# Single-residue changes in a nanobody designed against chorismate mutase

The target was chorismate mutase from Actinomycetes, possibly a single domain of the enzyme.

Target sequence: MLALRGATQVASNDPHEIVRATTELLRELVTRNALDPADLISIWFTASPDLTAAYPARAAREMGFVDVPLMCASEIDVPGGSPRAVRVLIHTHSARPRAEAAHVYLHGAASLRPDLVTGAPAGSVEA

Starting nanobody, numbered sequentially rather than by an antibody scheme: EVQLVESGGGVVQPGGSLRLSCVASRIIFRLSTMAWYRQTPGNQRDWLATIASNGFILYADSVKGRFTVSRDNAKNTVYLQMNSLRPEDTALYYCRDSRRDYWGQGTLVTVSS

Modelled complex:
């Protein structure tokens, strides 16, 4: 079993942008990890509090992931948090070791790791 | 029981093309998610492509741009068009009904001069 993390950022609270960006993120997570989508166990989506126009999970349904349990949640509204972010946690059947997991951070989401450069405490890093 | 029968394998020269077929029976094919895999001796089966019932398609990076998956619901058939074949593509090719985890018996593809 393997867990995968990803995040992306959209330009606005727009339902089409949220679904498109989430589809892009899911496609990259699946393809970079060489996974048949049928081996996915569960997908958890979170959205920053400023994203309310669509459930990111709609992307998975439109991609035909009809048998995978999906959950969406709004993120806690921590001051200074990144705006317009969609994050994903996937659990999947896989023989790959944890060290080979390809986590995916698209667009502005790469900035979610400032602690890796500066040594800042983990609690100051958006996940 | 579900039966998946692959066909279209054979021997081809590098740079050549083959089209694989997988005919499904005893399933509601229009609702199925179908996938192609391949296996070399001593290795795990490698995922190549998946086509969902609504036509959404995903490819493994190793075959993107060279292989094309398609389906014909009237014939209960999924296809794998393989172009620009390389010796590394030599393998036993399987189709999978991913929802029910059924596998075909495989069709052998050999790419050699």
């Amino acid at each position: 079993m393997l867990a995968l993390r990803g995040a992306t950022q959209v330009a606005s609270n727009d339902p089409h942008e949220i679904v498109r960006a989430t589809t892009e993120l899911l496609r990259e997570l699946v393809t970079r990890n060489a996974l048949d989508p049928a081996d996915l166990i569960s997908i958890w989506f979170t959205a920053s509090p400023d994203l309310t126009a669509a459930y990111p999970a709609r992307a998975a349904r439109e991609m035909g992931f009809v048998d995978v349990p999906l959950m969406c949640a709004s993120e806690i509204d921590v001051p200074g948090g990144s705006p317009r972010a969609v994050r994903v946690l996937i659990h999947t059947h896989s023989a790959r070791p944890r060290a080979e997991a390809a986590h995916v951070y698209l667009h502005g989401a790469a900035s979610l790791r400032p602690d890796l450069v500066t040594g800042a405490p983990a609690g100051s890093v958006e996940a | 029981e579900v039966q998946l029968v692959e066909s279209g394998g054979g021997v081809v020269q590098p740079g050549g093309s083959l089209r694989l077929s997988c005919v499904a029976s005893r399933i509601i094919f229009r609702l199925s998610t179908m996938a192609w895999y391949r296996q070399t001796p001593g290795n795990q089966r490698d995922w190549l492509a998946t086509i969902a019932s609504n036509g959404f398609i995903l490819y493994a990076d190793s075959v993107k741009g060279r292989f094309t998956v398609s389906r014909d619901n009237a014939k209960n058939t999924v296809y794998l068009q393989m172009n620009s074949l390389r010796p590394e593509d030599t393998a036993l090719y399987y189709c999978r009904d991913s929802r029910r985890d059924y596998w075909g018996q495989g069709t052998l593809v050999t790419v050699s001069s």

All structures and binding effects described here came from computational prediction, not from measurement.

## 1. A35R

Replacing Ala35 in the nanobody's CDR1 with arginine was predicted to weaken binding severely. The alanine had only grazed Asp36, in a target loop, and the variant could not be placed on the target with confidence.

Arginine might seem a natural partner for an aspartate, but Asp36 was already hydrogen-bonded to binder Tyr37, Thr50 and Ser98 and formed a salt bridge with binder Arg96. A long side chain probably had no room beside this network. The starting design remained the current lead.

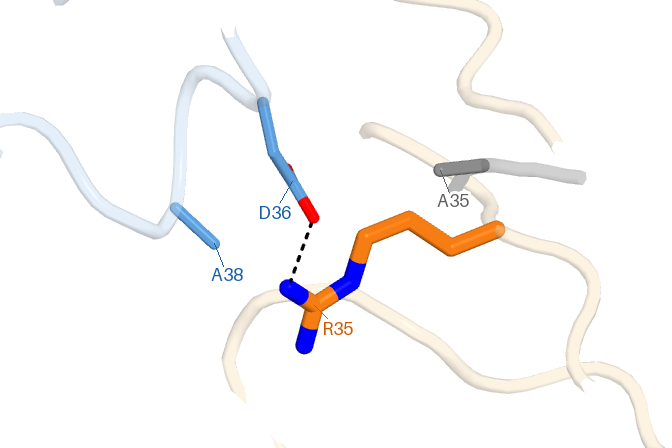
The A35R change beside target Asp36 and Ala38, with the old side chain in gray, the new one in orange and target residues in blue. The close-ups each come from a single predicted structure, whose polar contacts are dashed; only those that persist from model to model count as bonds in the text.

## 2. D101N

With D101N in CDR3, the modelled interface improved. Neither the aspartate nor the asparagine made steady contact with the target, so the contacts did not explain the gain. Removing a negative charge may have helped the approach to an acidic surface, or may have altered how CDR3 sat. This variant became the current lead.

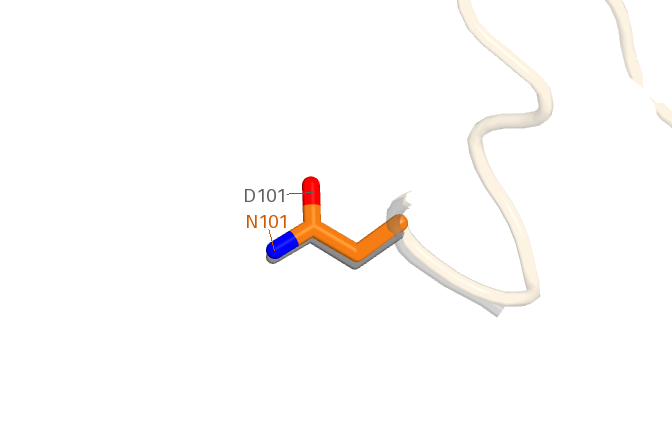
The D101N change, with no target residue near enough to be drawn.

## 3. I57E

The CDR2 change I57E was predicted to be tolerated, with no real gain or loss. Binder Ile57 had hydrogen-bonded to Arg27, on a target helix, through its backbone, and glutamate kept that bond. Elsewhere, the binder's framework residue Trp47 gained a contact with target Val30.

A backbone bond can survive a very different side chain, which probably explained the indifference. The change was not kept.

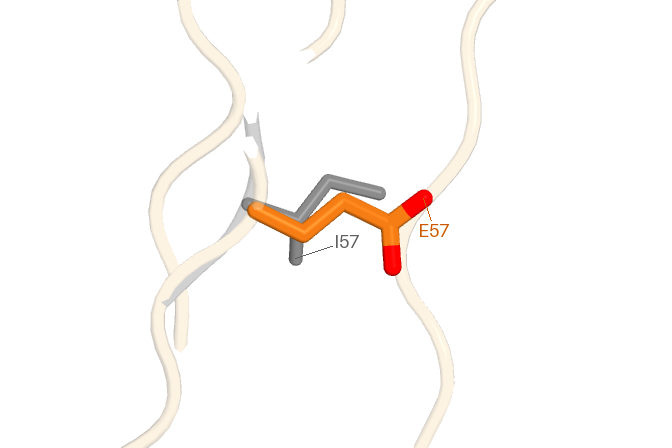
The I57E change, shown without target residues because none lay close enough.

## 4. N54F

Phenylalanine in place of Asn54, also in CDR2, made the nanobody much less likely to bind, by the model. The asparagine had formed a hydrogen bond to the backbone of Glu62, near the end of a target helix. The variant had no reliable bound arrangement.

Exposed backbone groups at helix ends often take polar partners. A phenyl ring could offer no such hydrogen bond and was much bulkier, and either difference may have mattered. Asn54 was retained.

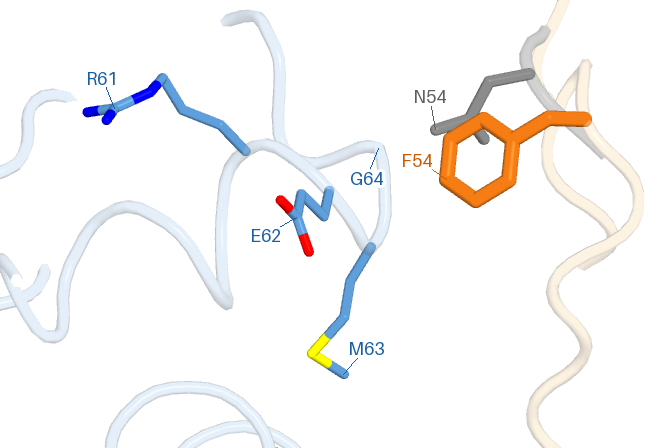
The N54F change next to target Arg61, Glu62, Met63 and Gly64.

## 5. T33I

T33I, in CDR1, left predicted binding essentially unchanged. The threonine had no consistent target contact, while isoleucine brushed target Gly64 and Val66. Binder Leu58 also picked up contacts with target Val30 and Met63.

Position 33 appeared to lie at the margin of the interface, where a little extra hydrophobic surface earned nothing. The current lead stayed as it was.

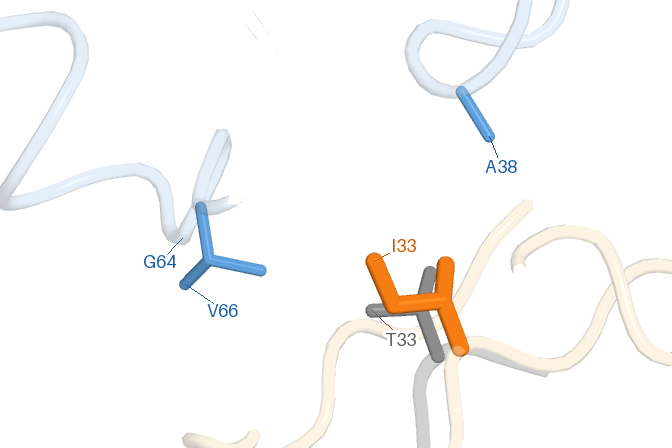
The T33I change with target Ala38, Gly64 and Val66.

## 6. A35P

When binder Ala35 became proline, the modelled interface deteriorated sharply. In place of a complex in which alanine lightly touched target Asp36, the prediction gave no dependable one.

Proline is compact, so crowding alone was an unlikely explanation. It restricts the backbone and lacks an amide hydrogen, and may have distorted the strand supporting the Asp36 site. Together with A35R, this suggested that the position needed both a small side chain and an ordinary backbone. Alanine stayed.

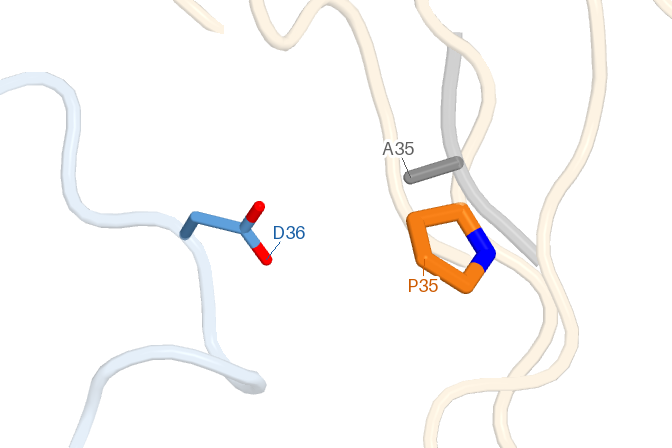
The A35P change beside target Asp36.

## 7. S98V

The CDR3 change S98V was predicted to be highly damaging. Binder Ser98 had supplied one of the hydrogen bonds to target Asp36, and with valine the model found no convincing way to dock the nanobody.

Valine has no hydroxyl and is branched close to the backbone. It probably both removed a bond and pressed nonpolar atoms against a carboxylate that needed polar partners. The variant was set aside.

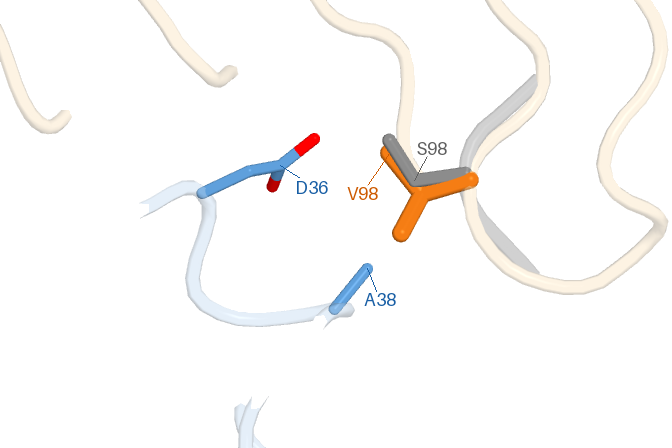
The S98V variant overlaid on the current lead's pose, with target Asp36 and Ala38.

## 8. S98K

Lysine at the same position, S98K, was predicted to weaken binding greatly. The parent complex, with its hydrogen bond from serine to target Asp36, again gave way to an uncertain placement.

Lysine can donate hydrogen bonds and complements aspartate in charge, but its amino group sits at the end of a long chain. The site seemed to require a donor at the short reach of serine, and binder Arg96 already provided a positive charge there. Ser98 was kept.

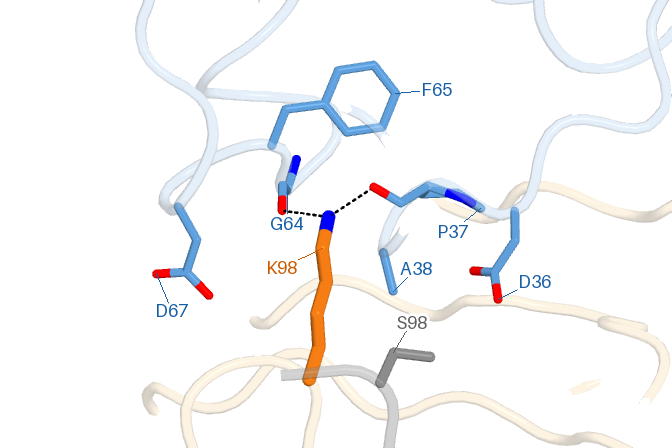
The S98K change among target Asp36, Pro37, Ala38, Gly64, Phe65 and Asp67.

## 9. R99E

Reversing the charge at CDR3 position 99, with R99E, caused a large deterioration in the modelled interface. The arginine had lain against target Val66 and Asp67 and formed a salt bridge with the latter, a loop residue.

Glutamate instead put a negative charge close to Asp67. Exchanging attraction for repulsion was the likely cause of the loss, and the current lead kept its arginine.

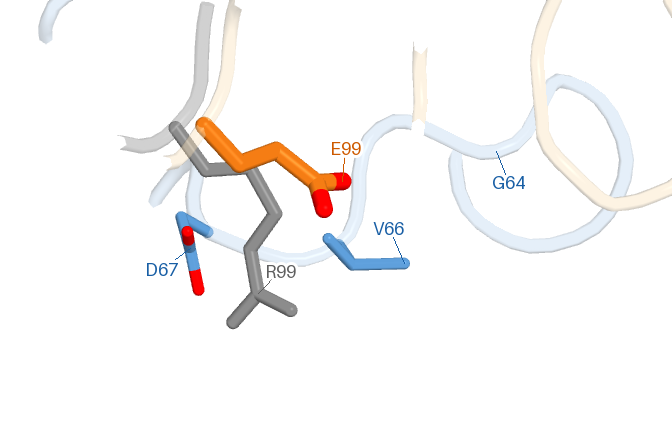
The R99E change near target Gly64, Val66 and Asp67.

## 10. N54T

By the model, N54T left the nanobody far less likely to bind. Threonine made only glancing contact with target Glu62, Met63 and Gly64, and the asparagine's hydrogen bond to the Glu62 backbone was gone.

Threonine is polar, but its hydroxyl lies one bond nearer the backbone than asparagine's amide nitrogen and may not have reached. Since a large nonpolar residue and a small polar one both fared badly, the hydrogen bond itself was probably what counted. The change was discarded.

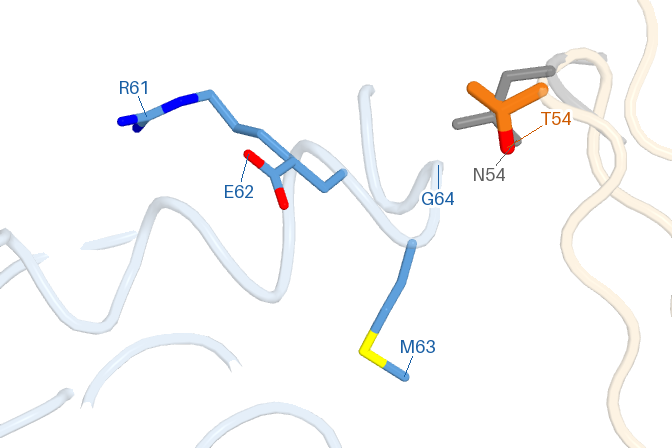
The N54T change alongside target Arg61, Glu62, Met63 and Gly64.

## 11. R99K

The conservative change R99K was predicted to weaken binding. Lysine preserved the salt bridge to target Asp67 but lost the arginine's packing against Val66 and Asp67.

The penalty was smaller than with glutamate, suggesting that positive charge supplied much of this position's value. Arginine's flat guanidinium group, which can form paired hydrogen bonds with a carboxylate, may have supplied the rest. The current lead was unchanged.

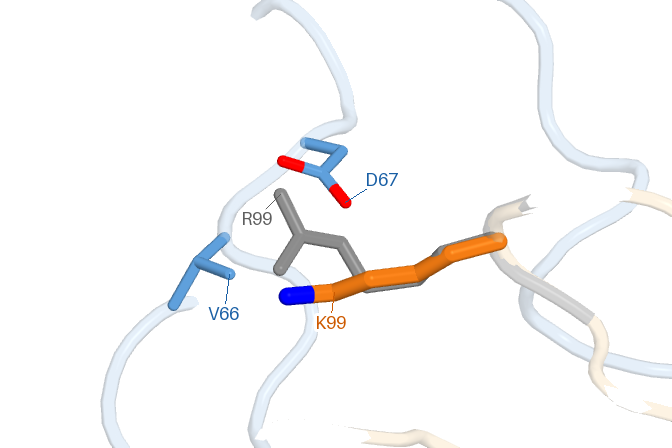
The R99K change with target Val66 and Asp67.

## 12. F56R

Exchanging Phe56 in CDR2 for arginine was predicted to be very damaging. The ring had rested on target Thr23, Arg27 and Met63, all in helices, whereas the variant settled into no trustworthy complex.

The change placed a long, positively charged side chain on a partly nonpolar patch that already held target Arg27. Repulsion or poor fit could have been responsible, although this variant alone could not separate those effects from the loss of the ring. It was not carried forward.

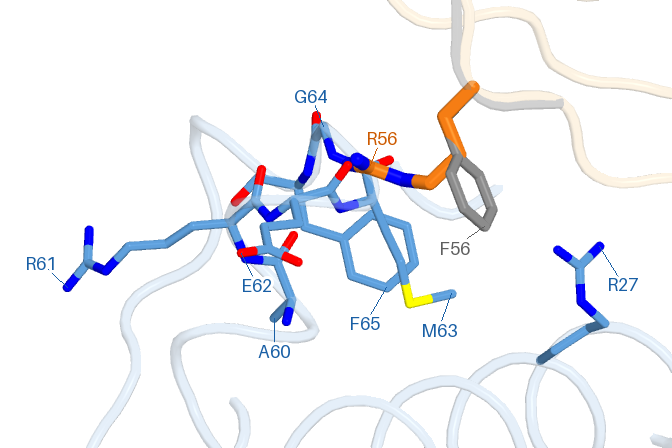
The F56R variant superimposed on the current lead's pose, with target Arg27 and the stretch from Ala60 to Phe65.

## 13. A52M

A52M, in CDR2, was predicted to strengthen binding. The alanine had scarcely reached target Met63 and Gly64. Methionine extended far enough to pack against Pro37, Gly64 and Phe65.

Its flexible, nonpolar side chain apparently filled spare room between the two target segments bearing Asp36 and Asp67. Unlike Ala35, this lightly contacting alanine faced a hydrophobic surface that could accept more bulk. The variant, now carrying D101N and A52M, became the current lead.

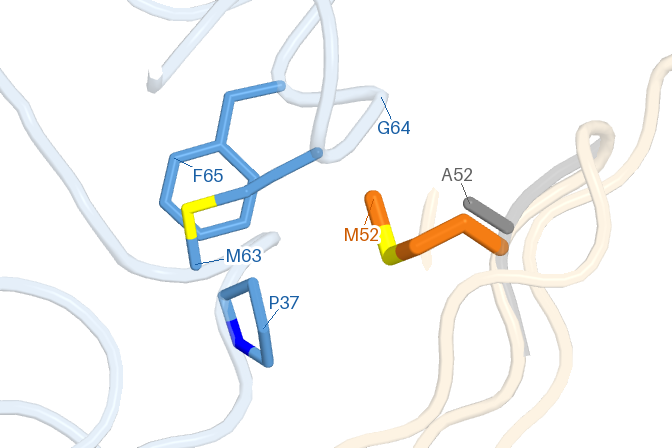
The A52M change with target Pro37, Met63, Gly64 and Phe65.

## 14. R99K

R99K was tried again, this time alongside Met52, and the modelled interface deteriorated. Here arginine and lysine both packed against target Asp67 and formed a salt bridge with it, so the contacts did not account for the difference.

The repeated result suggested that lost packing was not the whole explanation in variant 11, and that the geometry of the salt bridge might matter. Arg99 stayed.

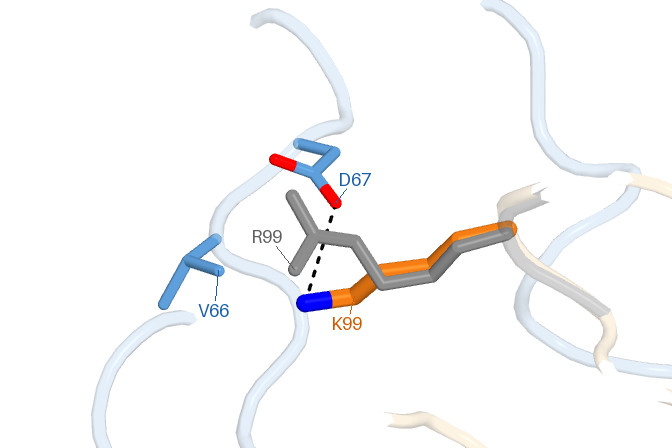
The R99K change in the Met52 background, beside target Val66 and Asp67.

## 15. F56N

Asparagine at binder position 56, F56N, was predicted to be tolerated, leaving the design about level with the current lead. The ring's packing on target Thr23, Arg27 and Met63 was replaced by hydrogen bonds to the backbone of Glu62 and Met63. Binder Arg99 gained contact with target Val66, while binder Met52 lost its contacts with Pro37 and Phe65.

The new polar bonds seemed to offset the lost packing. The ring was therefore dispensable, at least with Met52 present, and the earlier F56R result more probably reflected arginine's charge or length. With no net gain, Phe56 was retained.

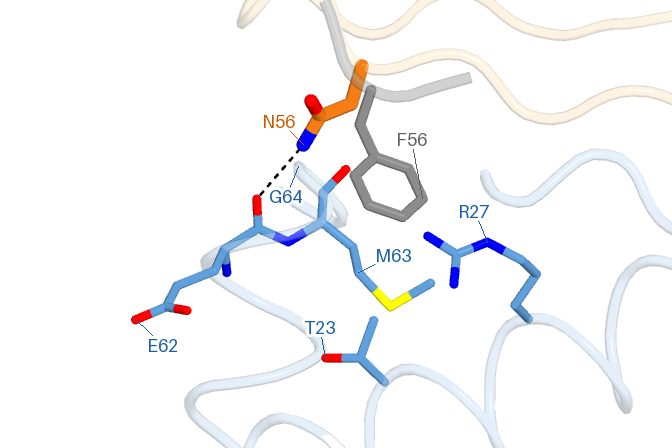
The F56N change near target Thr23, Arg27, Glu62, Met63 and Gly64.

## 16. L58F

The CDR2 change L58F was predicted to be advantageous. Leucine had packed against target Arg27, Pro37 and Phe65. Phenylalanine kept the last two contacts, gave up the one with Arg27, and added Val30 and Met63.

All four of its partners were nonpolar, and the broad ring probably covered them more completely than leucine could. Leu58 had also reached Val30 and Met63 in variant 5 without benefit, so closeness of fit may have mattered more than touching them. L58F joined the current lead.

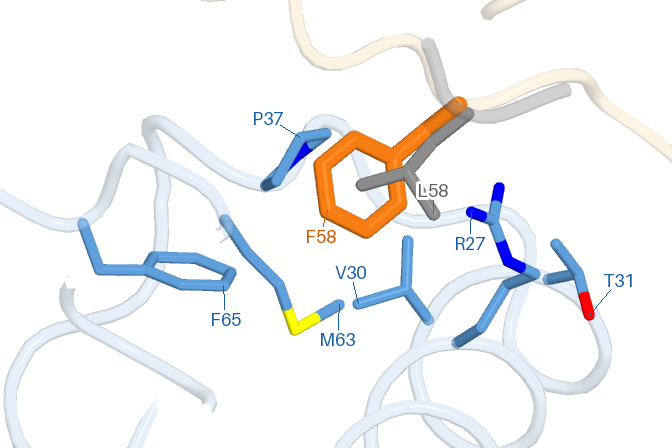
The L58F change among target Arg27, Val30, Thr31, Pro37, Met63 and Phe65.

## 17. S98D

Aspartate in place of binder Ser98, S98D, was predicted to weaken binding drastically. The serine had hydrogen-bonded to target Asp36, and the variant yielded no credible bound structure.

Aspartate is short, but it normally cannot donate a hydrogen bond and would repel Asp36. Nonpolar, positive and negative replacements had now all fared badly, consistent with a need for a small, neutral donor. The change was not adopted.

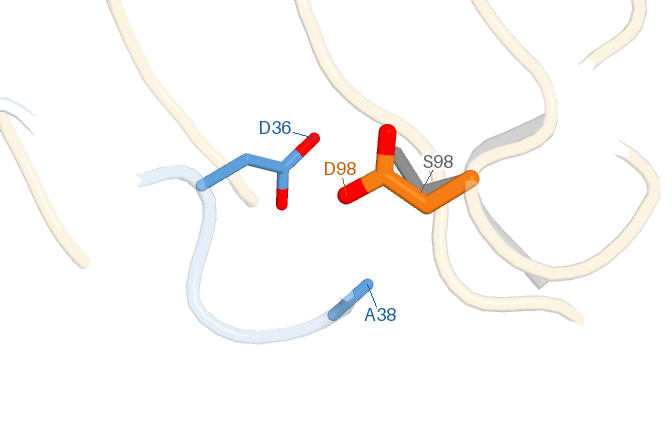
The S98D variant placed on the current lead's pose, with target Asp36 and Ala38.

## The final design and what the target favored

The best design combined D101N, A52M and L58F. Its interface was modelled with confidence, and it was predicted to bind much better than the starting nanobody.

Final sequence: EVQLVESGGGVVQPGGSLRLSCVASRIIFRLSTMAWYRQTPGNQRDWLATIMSNGFIFYADSVKGRFTVSRDNAKNTVYLQMNSLRPEDTALYYCRDSRRNYWGQGTLVTVSS

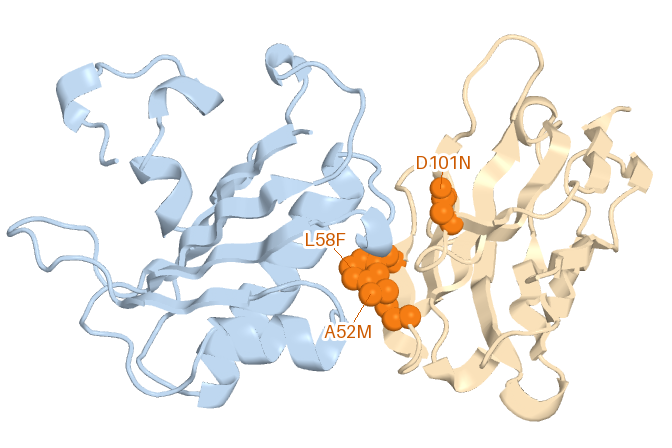
The whole final complex, with the target in pale blue, the nanobody in pale orange and the side chains that differ from the start as orange spheres.

The predictions favored a precise polar network around target Asp36. Binder Tyr37, Thr50 and Ser98 hydrogen-bonded to it, Arg96 paired with both Asp36 and Asp39, and Trp47 covered the target from Ala34 to Pro37. Of these binder residues, only Ser98 was varied, and it accepted none of its replacements. Nearby position 35 favored alanine over arginine or proline. Two further polar anchors mattered: asparagine at 54 for the backbone of target Glu62, and arginine, in preference to lysine, at 99 for target Asp67.

The predicted gains in direct contact came from the nonpolar patch formed by target Val30, Pro37, Met63 and Phe65, which suited methionine at binder position 52 and phenylalanine at 58. Position 56 accepted either an aromatic ring or a hydrogen-bonding amide, positions 33 and 57 tolerated the changes tried, and neutral asparagine was preferred to aspartate at 101. The predictions argued against crowding the Asp36 site, removing the hydrogen bonds at 54 and 98, and placing like charges near target Asp36, Asp67 or, probably, Arg27.